Editing a minibinder against S-adenosylmethionine decarboxylase proenzyme

Target, S-adenosylmethionine decarboxylase proenzyme from Pseudomonadota: MDDAKRDPGPTTPTVAVPAFAPGLHLLADFWDCRGLRDAEGIERALRKAADACGATVLAVTLHGFGDTGGITGVALLAESHISIHTWPETGYAALDIFMCGRCDPRRAVPVLETHFAPGRVTVSEHRRG

Starting minibinder: MEIVIKLRENGWLEVTLNGQKPIIFVYNKGSKELAEKFNSKEFDESEYRRFLLKKRKEHKEEVAEAIAEFLEEQFGVEVDVEKVYEELEKALQ

Modelled complex:
């Protein structure tokens, strides 16, 4: 199945498992951001990003660091998670967005861009499963 | 050195250096403008795509420079900005 040279053929039957797998995992780097010390704003952004992907938020847990104002945390989803760690001192946020096949984690990125107003965004995509 | 740039349907730029794993280059400029435009409205994916395409076409030279700089930082090699610009121009046609 992972062989890109393989033509569709009769040799591989359709597995009865639903199209639930595989998952898609994004590693996103946001540079020159605003709002990296704002825990309440970050929570709202994570919830909106999950909603845009069709995901269900179970909980959001954020922790603030007193000396830098940086925030680390996670939105726990029925479909997996969105995590964030911010470095306000450099304007950088590291995000990872992992969702099962029912959801499209790529839709989280525009929502997060709208919130953080980054000057540069790069993404790596990783299929899981 | 081979540089390939593809424009995805959502407006993202997929950048490949020497056949390695692609890196998605979403923004290098104009993100504050995006935030102002979409901050309090329901997000429209078509409008987002058009915004990205407009910004990339308006700032092709700057985008190519940002991509080249990123590739140099990530892979520790010198990158020919003119080659990046040529590939970007092809991708945006």
């Amino acid at each position: 199945m992972d062989d890109a040279k393989r033509d569709p053929g009769p040799t591989t039957p359709t597995v009865a498992v639903p199209a639930f797998a595989p998952g898609l995992h994004l590693l996103a780097d946001f540079w020159d951001c605003r709002g990296l010390r704002d825990a309440e704003g970050i929570e709202r952004a994570l919830r909106k990003a999950a909603d845009a992907c069709g995901a269900t938020v179970l909980a959001v847990t954020l922790h603030g660091f007193g000396d830098t104002g940086g925030i680390t945390g996670v939105a726990l989803l029925a479909e997996s998670h969105i995590s964030i760690h911010t470095w306000p001192e450099t304007g950088y946020a590291a995000l990872d967005i992992f969702m099962c096949g029912r959801c499209d984690p790529r839709r989280a990125v525009p929502v997060l861009e709208t919130h953080f107003a980054p000057g540069r965004v790069t993404v790596s995509e990783h299929r899981r499963g | 050195m081979e540089i390939v740039i593809k424009l995805r349907e959502n407006g993202w730029l997929e950048v490949t250096l020497n056949g390695q794993k692609p890196i998605i280059f979403v923004y290098n400029k104009g993100s504050k403008e995006l935030a102002e435009k979409f901050n309090s409205k329901e997000f429209d994916e078509s409008e987002y795509r058009r915004f990205l395409l407009k910004k990339r076409k308006e700032h092709k030279e700057e985008v190519a420079e940002a991509i080249a700089e990123f590739l140099e930082e990530q892979f520790g090699v010198e990158v020919d900005v003119e080659k990046v610009y040529e590939e970007l121009e092809k991708a945006l046609q």

The site combined a target strand, G119 to E125, with a neighbouring helical face, R106 to T114. The binder's third strand paired with that strand, while its first two helices covered the helical face. All structures and binding effects described here were computed, not measured.

The starting design served as the current lead when S31->R and E73->R, in the binder's first and third helices, were tried. The pair was predicted to be damaging. R31 still lay against target A117 and P118 but lacked serine's hydrogen bond to the P118 backbone. R73 brought positive charge near target R120, so repulsion may have contributed.

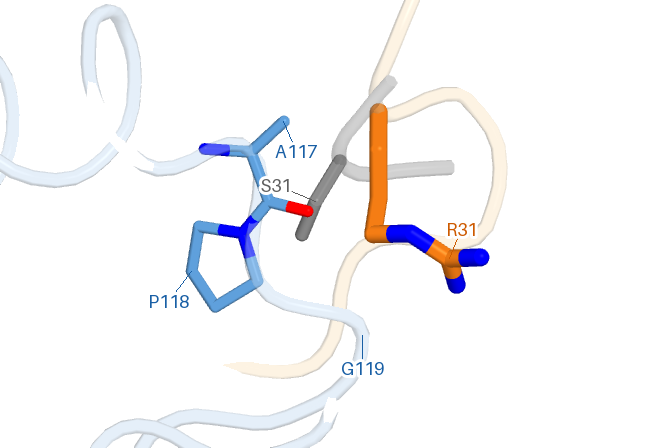
S31->R beside target A117, P118 and G119, with the old side chain gray, the new one orange and target residues blue. Only one of the repeated predictions is pictured each time, with dashes for its possible hydrogen bonds; only those that persist from model to model count as bonds in the text.

V26->A, in the binder's third strand, was expected to hurt. Alanine kept valine's backbone bond and contact with target V121, but binder F25 lost its hold on target R120. The smaller side chain probably buried less nonpolar surface.

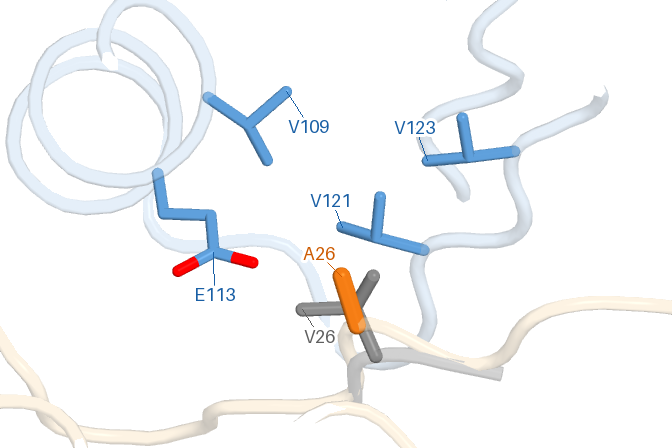
V26->A with target V109, E113, V121 and V123.

Combining V26->A with the loop edits N28->G and F43->Y was also predicted to be damaging. Y43 covered target P110 as phenylalanine had, and position 28 stayed peripheral, but binder L34 and Y48 stopped packing against target E113. The alanine alone could have accounted for the setback.

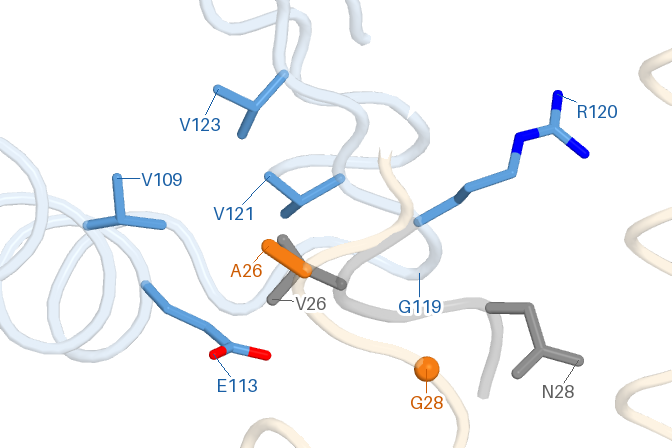
V26->A and N28->G near target E113, G119, R120 and V121.

The third-strand edits I24->H and F25->A were expected to hurt. Isoleucine had packed and backbone-bonded with target V123, and phenylalanine had covered target R120 and T122. Their replacements only grazed the strand, suggesting that the pairing relied on nonpolar bulk.

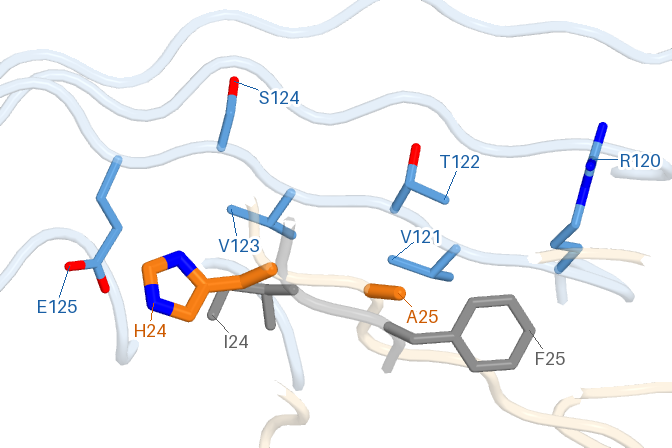
I24->H and F25->A along target R120 to E125.

I23->M in that strand, with Y27->S in the following loop, was predicted to be advantageous. Both original residues had only brushed the target. Now M23 rested on target S124 and S27 formed a backbone bond with target V121, while binder S31 gained a hydrogen bond to target E113. A smaller residue at 27 may have let the backbones approach, though neither edit was tested alone. This candidate became the current lead.

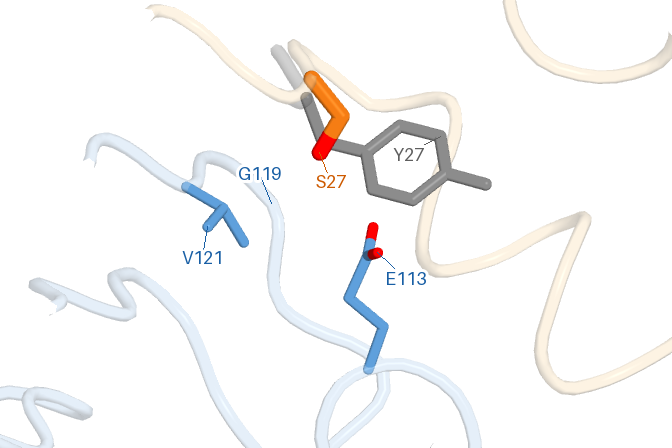
Y27->S with target E113, G119 and V121.

Two loop edits, N10->T and N28->M, were expected to hurt. Position 10 remained marginal beside target R106. Binder N28 had hydrogen-bonded to target R120 in the current lead, whereas methionine could only lie against it, a plausible cost.

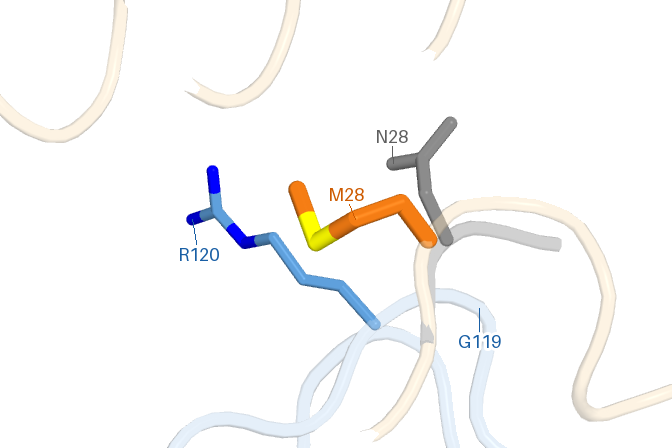
N28->M beside target G119 and R120.

Y48->E and F70->L, in the second and third helices, were predicted to be severely damaging. Tyrosine had covered target P110 and E113 and hydrogen-bonded to the latter. Glutamate still reached P110 but set negative charge beside E113. Since L70 preserved the contact with target T122, position 48 was the likelier cause.

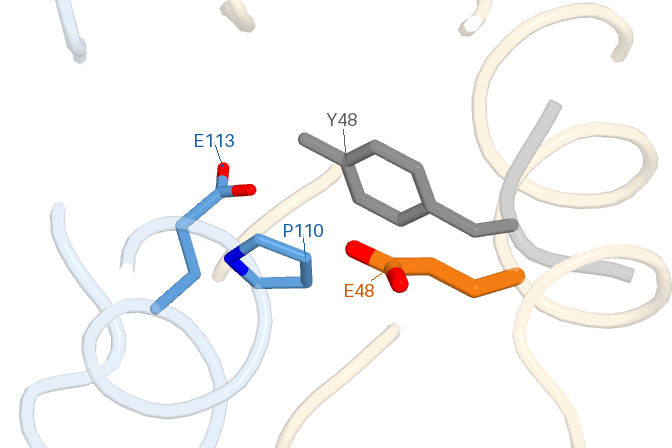
Y48->E with target P110 and E113.

A candidate carrying I24->D in the third strand and K32->L and F38->M in the first helix was predicted to be tolerated. D24 kept the backbone bond and packing with target V123, though near the like-charged target E125. L32 gave up lysine's salt bridge to target D32, and position 38 stayed at the fringe of target T114. Binder W12 gained contact with V123, which may have compensated. The edits were not carried forward.

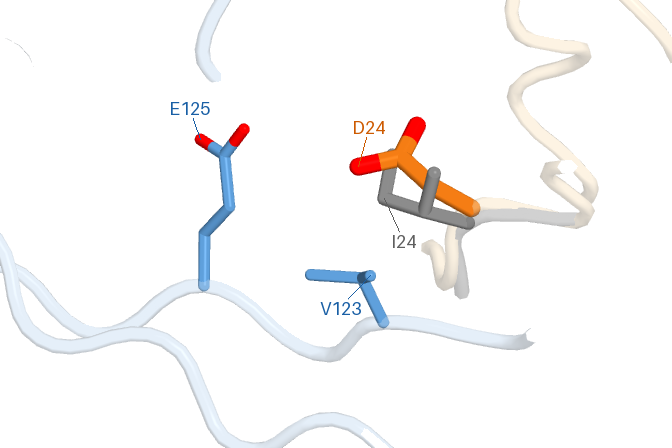
I24->D with target V123 and E125.

W12->Y in the second strand, I24->L in the third and E69->S in the third helix were expected to hurt badly. No reliable complex emerged, so the new contacts were unknown. Previously, W12 had covered target R106 and V109, I24 had paired with target V123, and E69 had formed a salt bridge with target R120.

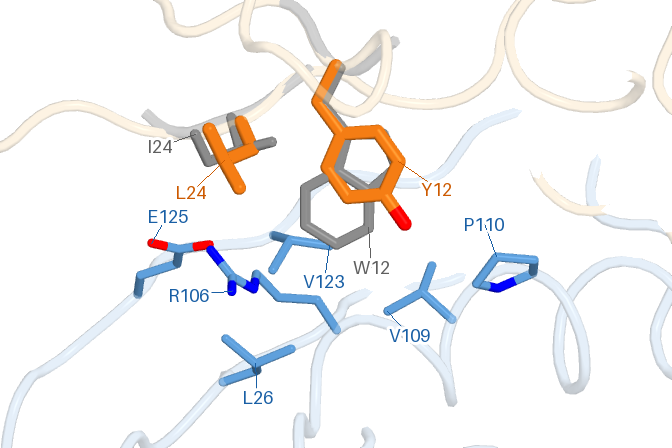
I24->L and W12->Y near target L26, R106, V109 and V123.

R8->Q in the first strand, N10->T in the adjoining loop and P22->M in the third strand were expected to help. Q8 gave up arginine's salt bridge with target E125 but also its repulsion from target R106. T10 had no lasting contact, and M22 merely skimmed target S124 and H126. The strand pairing shifted, however: binder M23 now backbone-bonded with E125, and F25 took over from I24 opposite target V123. Removing proline, which lacks a backbone NH and suits strands poorly, may have allowed this. The three edits entered the current lead together.

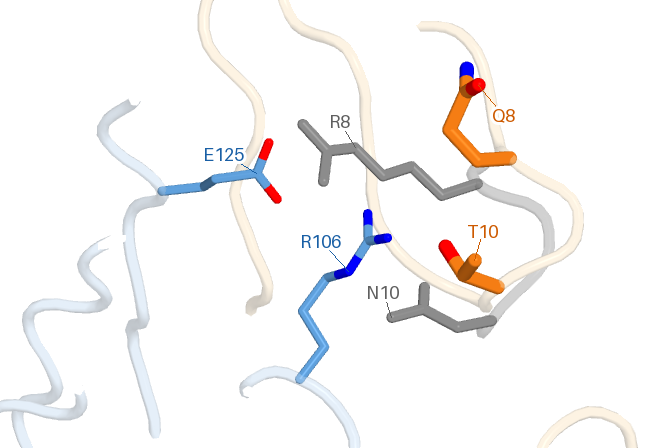
R8->Q and N10->T with target R106 and E125.

For I24->E and F25->Y in the third strand, plus S31->Y in the first helix, the prediction was heavily damaging. The model could not place this binder reliably. I24 had rested on target S124, and S31 on target E113 and P118. F25 had nestled among target V109, E113, V121 and V123, a largely nonpolar spot that might not accept a hydroxyl.

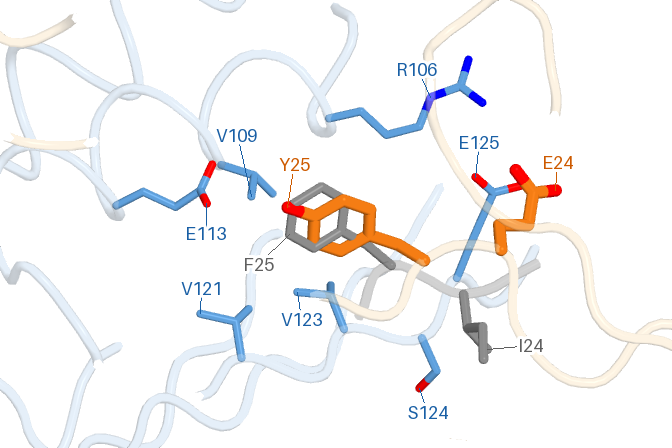
F25->Y and I24->E, laid onto the earlier design's pose, near target V109, V121, V123 and S124.

S31->M by itself was predicted to be advantageous. Methionine gave up serine's hydrogen bond to target E113 and contact with target P118, yet binder S27 gained packing and another hydrogen bond with target V121. The benefit therefore seemed indirect, perhaps from better seating of that loop. The edit joined the current lead.

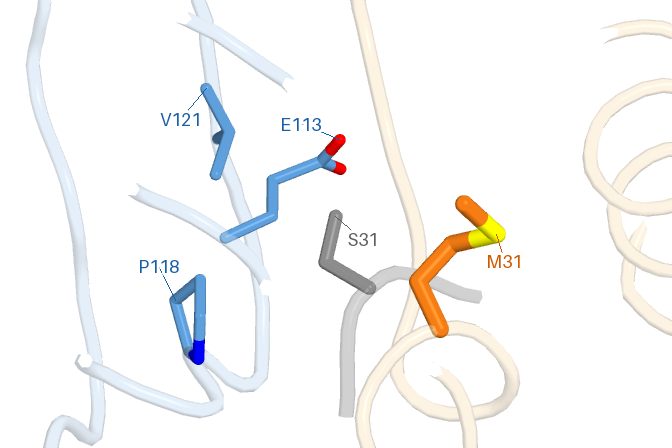
S31->M with target E113, P118 and V121.

W12->Y, the loop edit S27->A and the third-helix edit A66->L were expected to hurt greatly, and yielded no trustworthy pose. Tryptophan had spanned target L26, R106, V123 and E125, serine had bonded to target V121, and alanine had sat against target R120. Both candidates containing Y12 fared very poorly, implicating the smaller ring without isolating it.

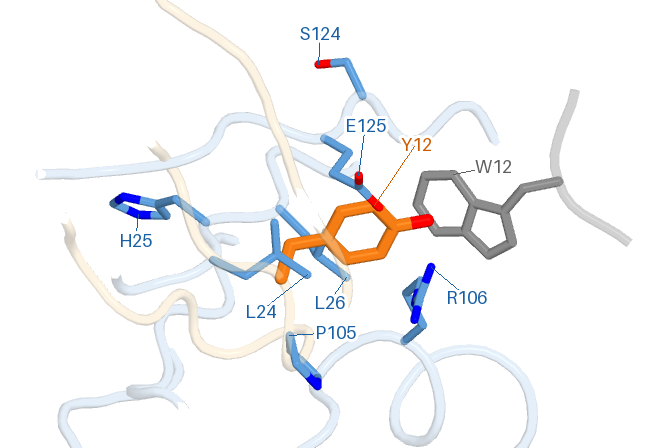
W12->Y, laid onto the earlier design's pose, near target L26, R106 and E125.

The single strand edit M23->Y was predicted to be strongly damaging. Tyrosine retained methionine's backbone bond and packing with target E125, and binder Q8 and T10 gained hydrogen bonds to target R106. However, binder S27 lost its packing and extra bond with target V121. The rigid ring may have displaced the strand, although the contacts did not fully explain so large a drop.

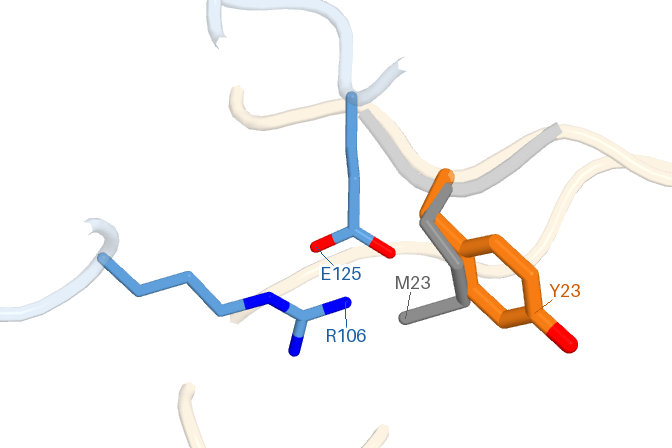
M23->Y with target R106 and E125, the old binder laid onto the new pose.

S27->Y, with K29->L in the first helix and L88->I in the fourth, was expected to hurt severely. The binding mode became too uncertain to read. S27 had fitted against target V121 and K29 had backbone-bonded to target G119, while L88 had no lasting target contact. Restoring a bulky tyrosine plausibly crowded the strand pairing.

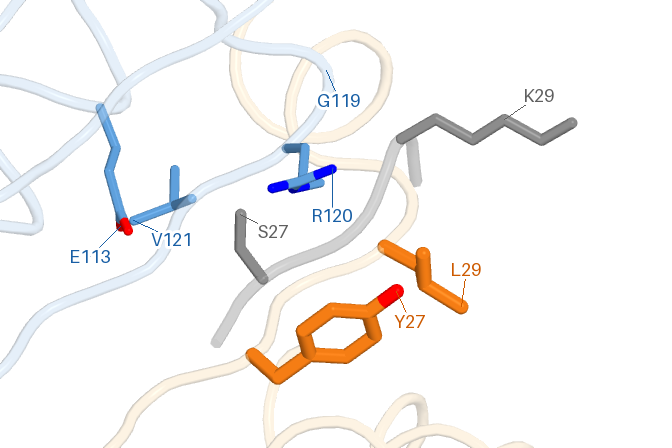
S27->Y and K29->L with target E113, G119, R120 and V121.

The loop edit N28->F and the first-helix edit L34->Y were predicted to be very damaging. F28 reached target R120, where asparagine had by then been peripheral, but Y34 lost leucine's packing on target E113. Binder S27 and K32 also lost hydrogen bonds to the target backbone, suggesting that the rings disturbed the local fit.

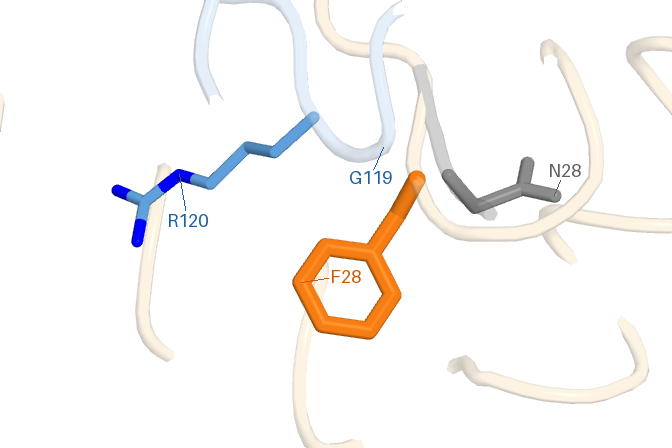
N28->F beside target G119 and R120.

The best design carried R8->Q, N10->T, P22->M, I23->M, Y27->S and S31->M. It was predicted to bind far better than the start, with a confidently modelled interface.

Final sequence: MEIVIKLQETGWLEVTLNGQKMMIFVSNKGMKELAEKFNSKEFDESEYRRFLLKKRKEHKEEVAEAIAEFLEEQFGVEVDVEKVYEELEKALQ

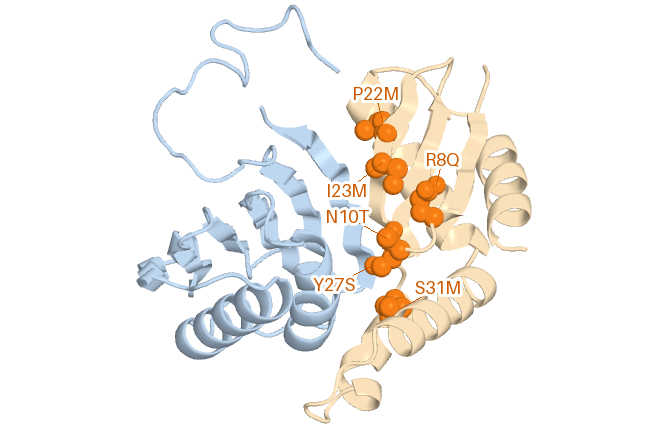
The final complex, with the target pale blue, the binder pale orange and side chains that differ from the start as orange spheres.

The predictions favor a binder that pairs closely with the target's strand, through backbone bonds from binder positions 23, 25, 27 and 29 to target E125, V123, V121 and G119. They favor flexible methionine at 23 and 31, a small serine at 27, and broad aromatic rings at 12 and 25 over the nonpolar surface around target V123. On the helical face, binder L34 and Y48 covered target E113, and F43 and Y48 covered target P110. Binder E45 and E69 complemented target R107 and R120, while binder K32 met target D32 but appeared replaceable.

The predictions argue against tyrosine at 23 and shrinking V26. Less firmly, because the edits came in groups, they discourage proline at 22, new rings at 27, 28 or 34, replacing W12 or F25, and placing like charges beside target E113 or R120.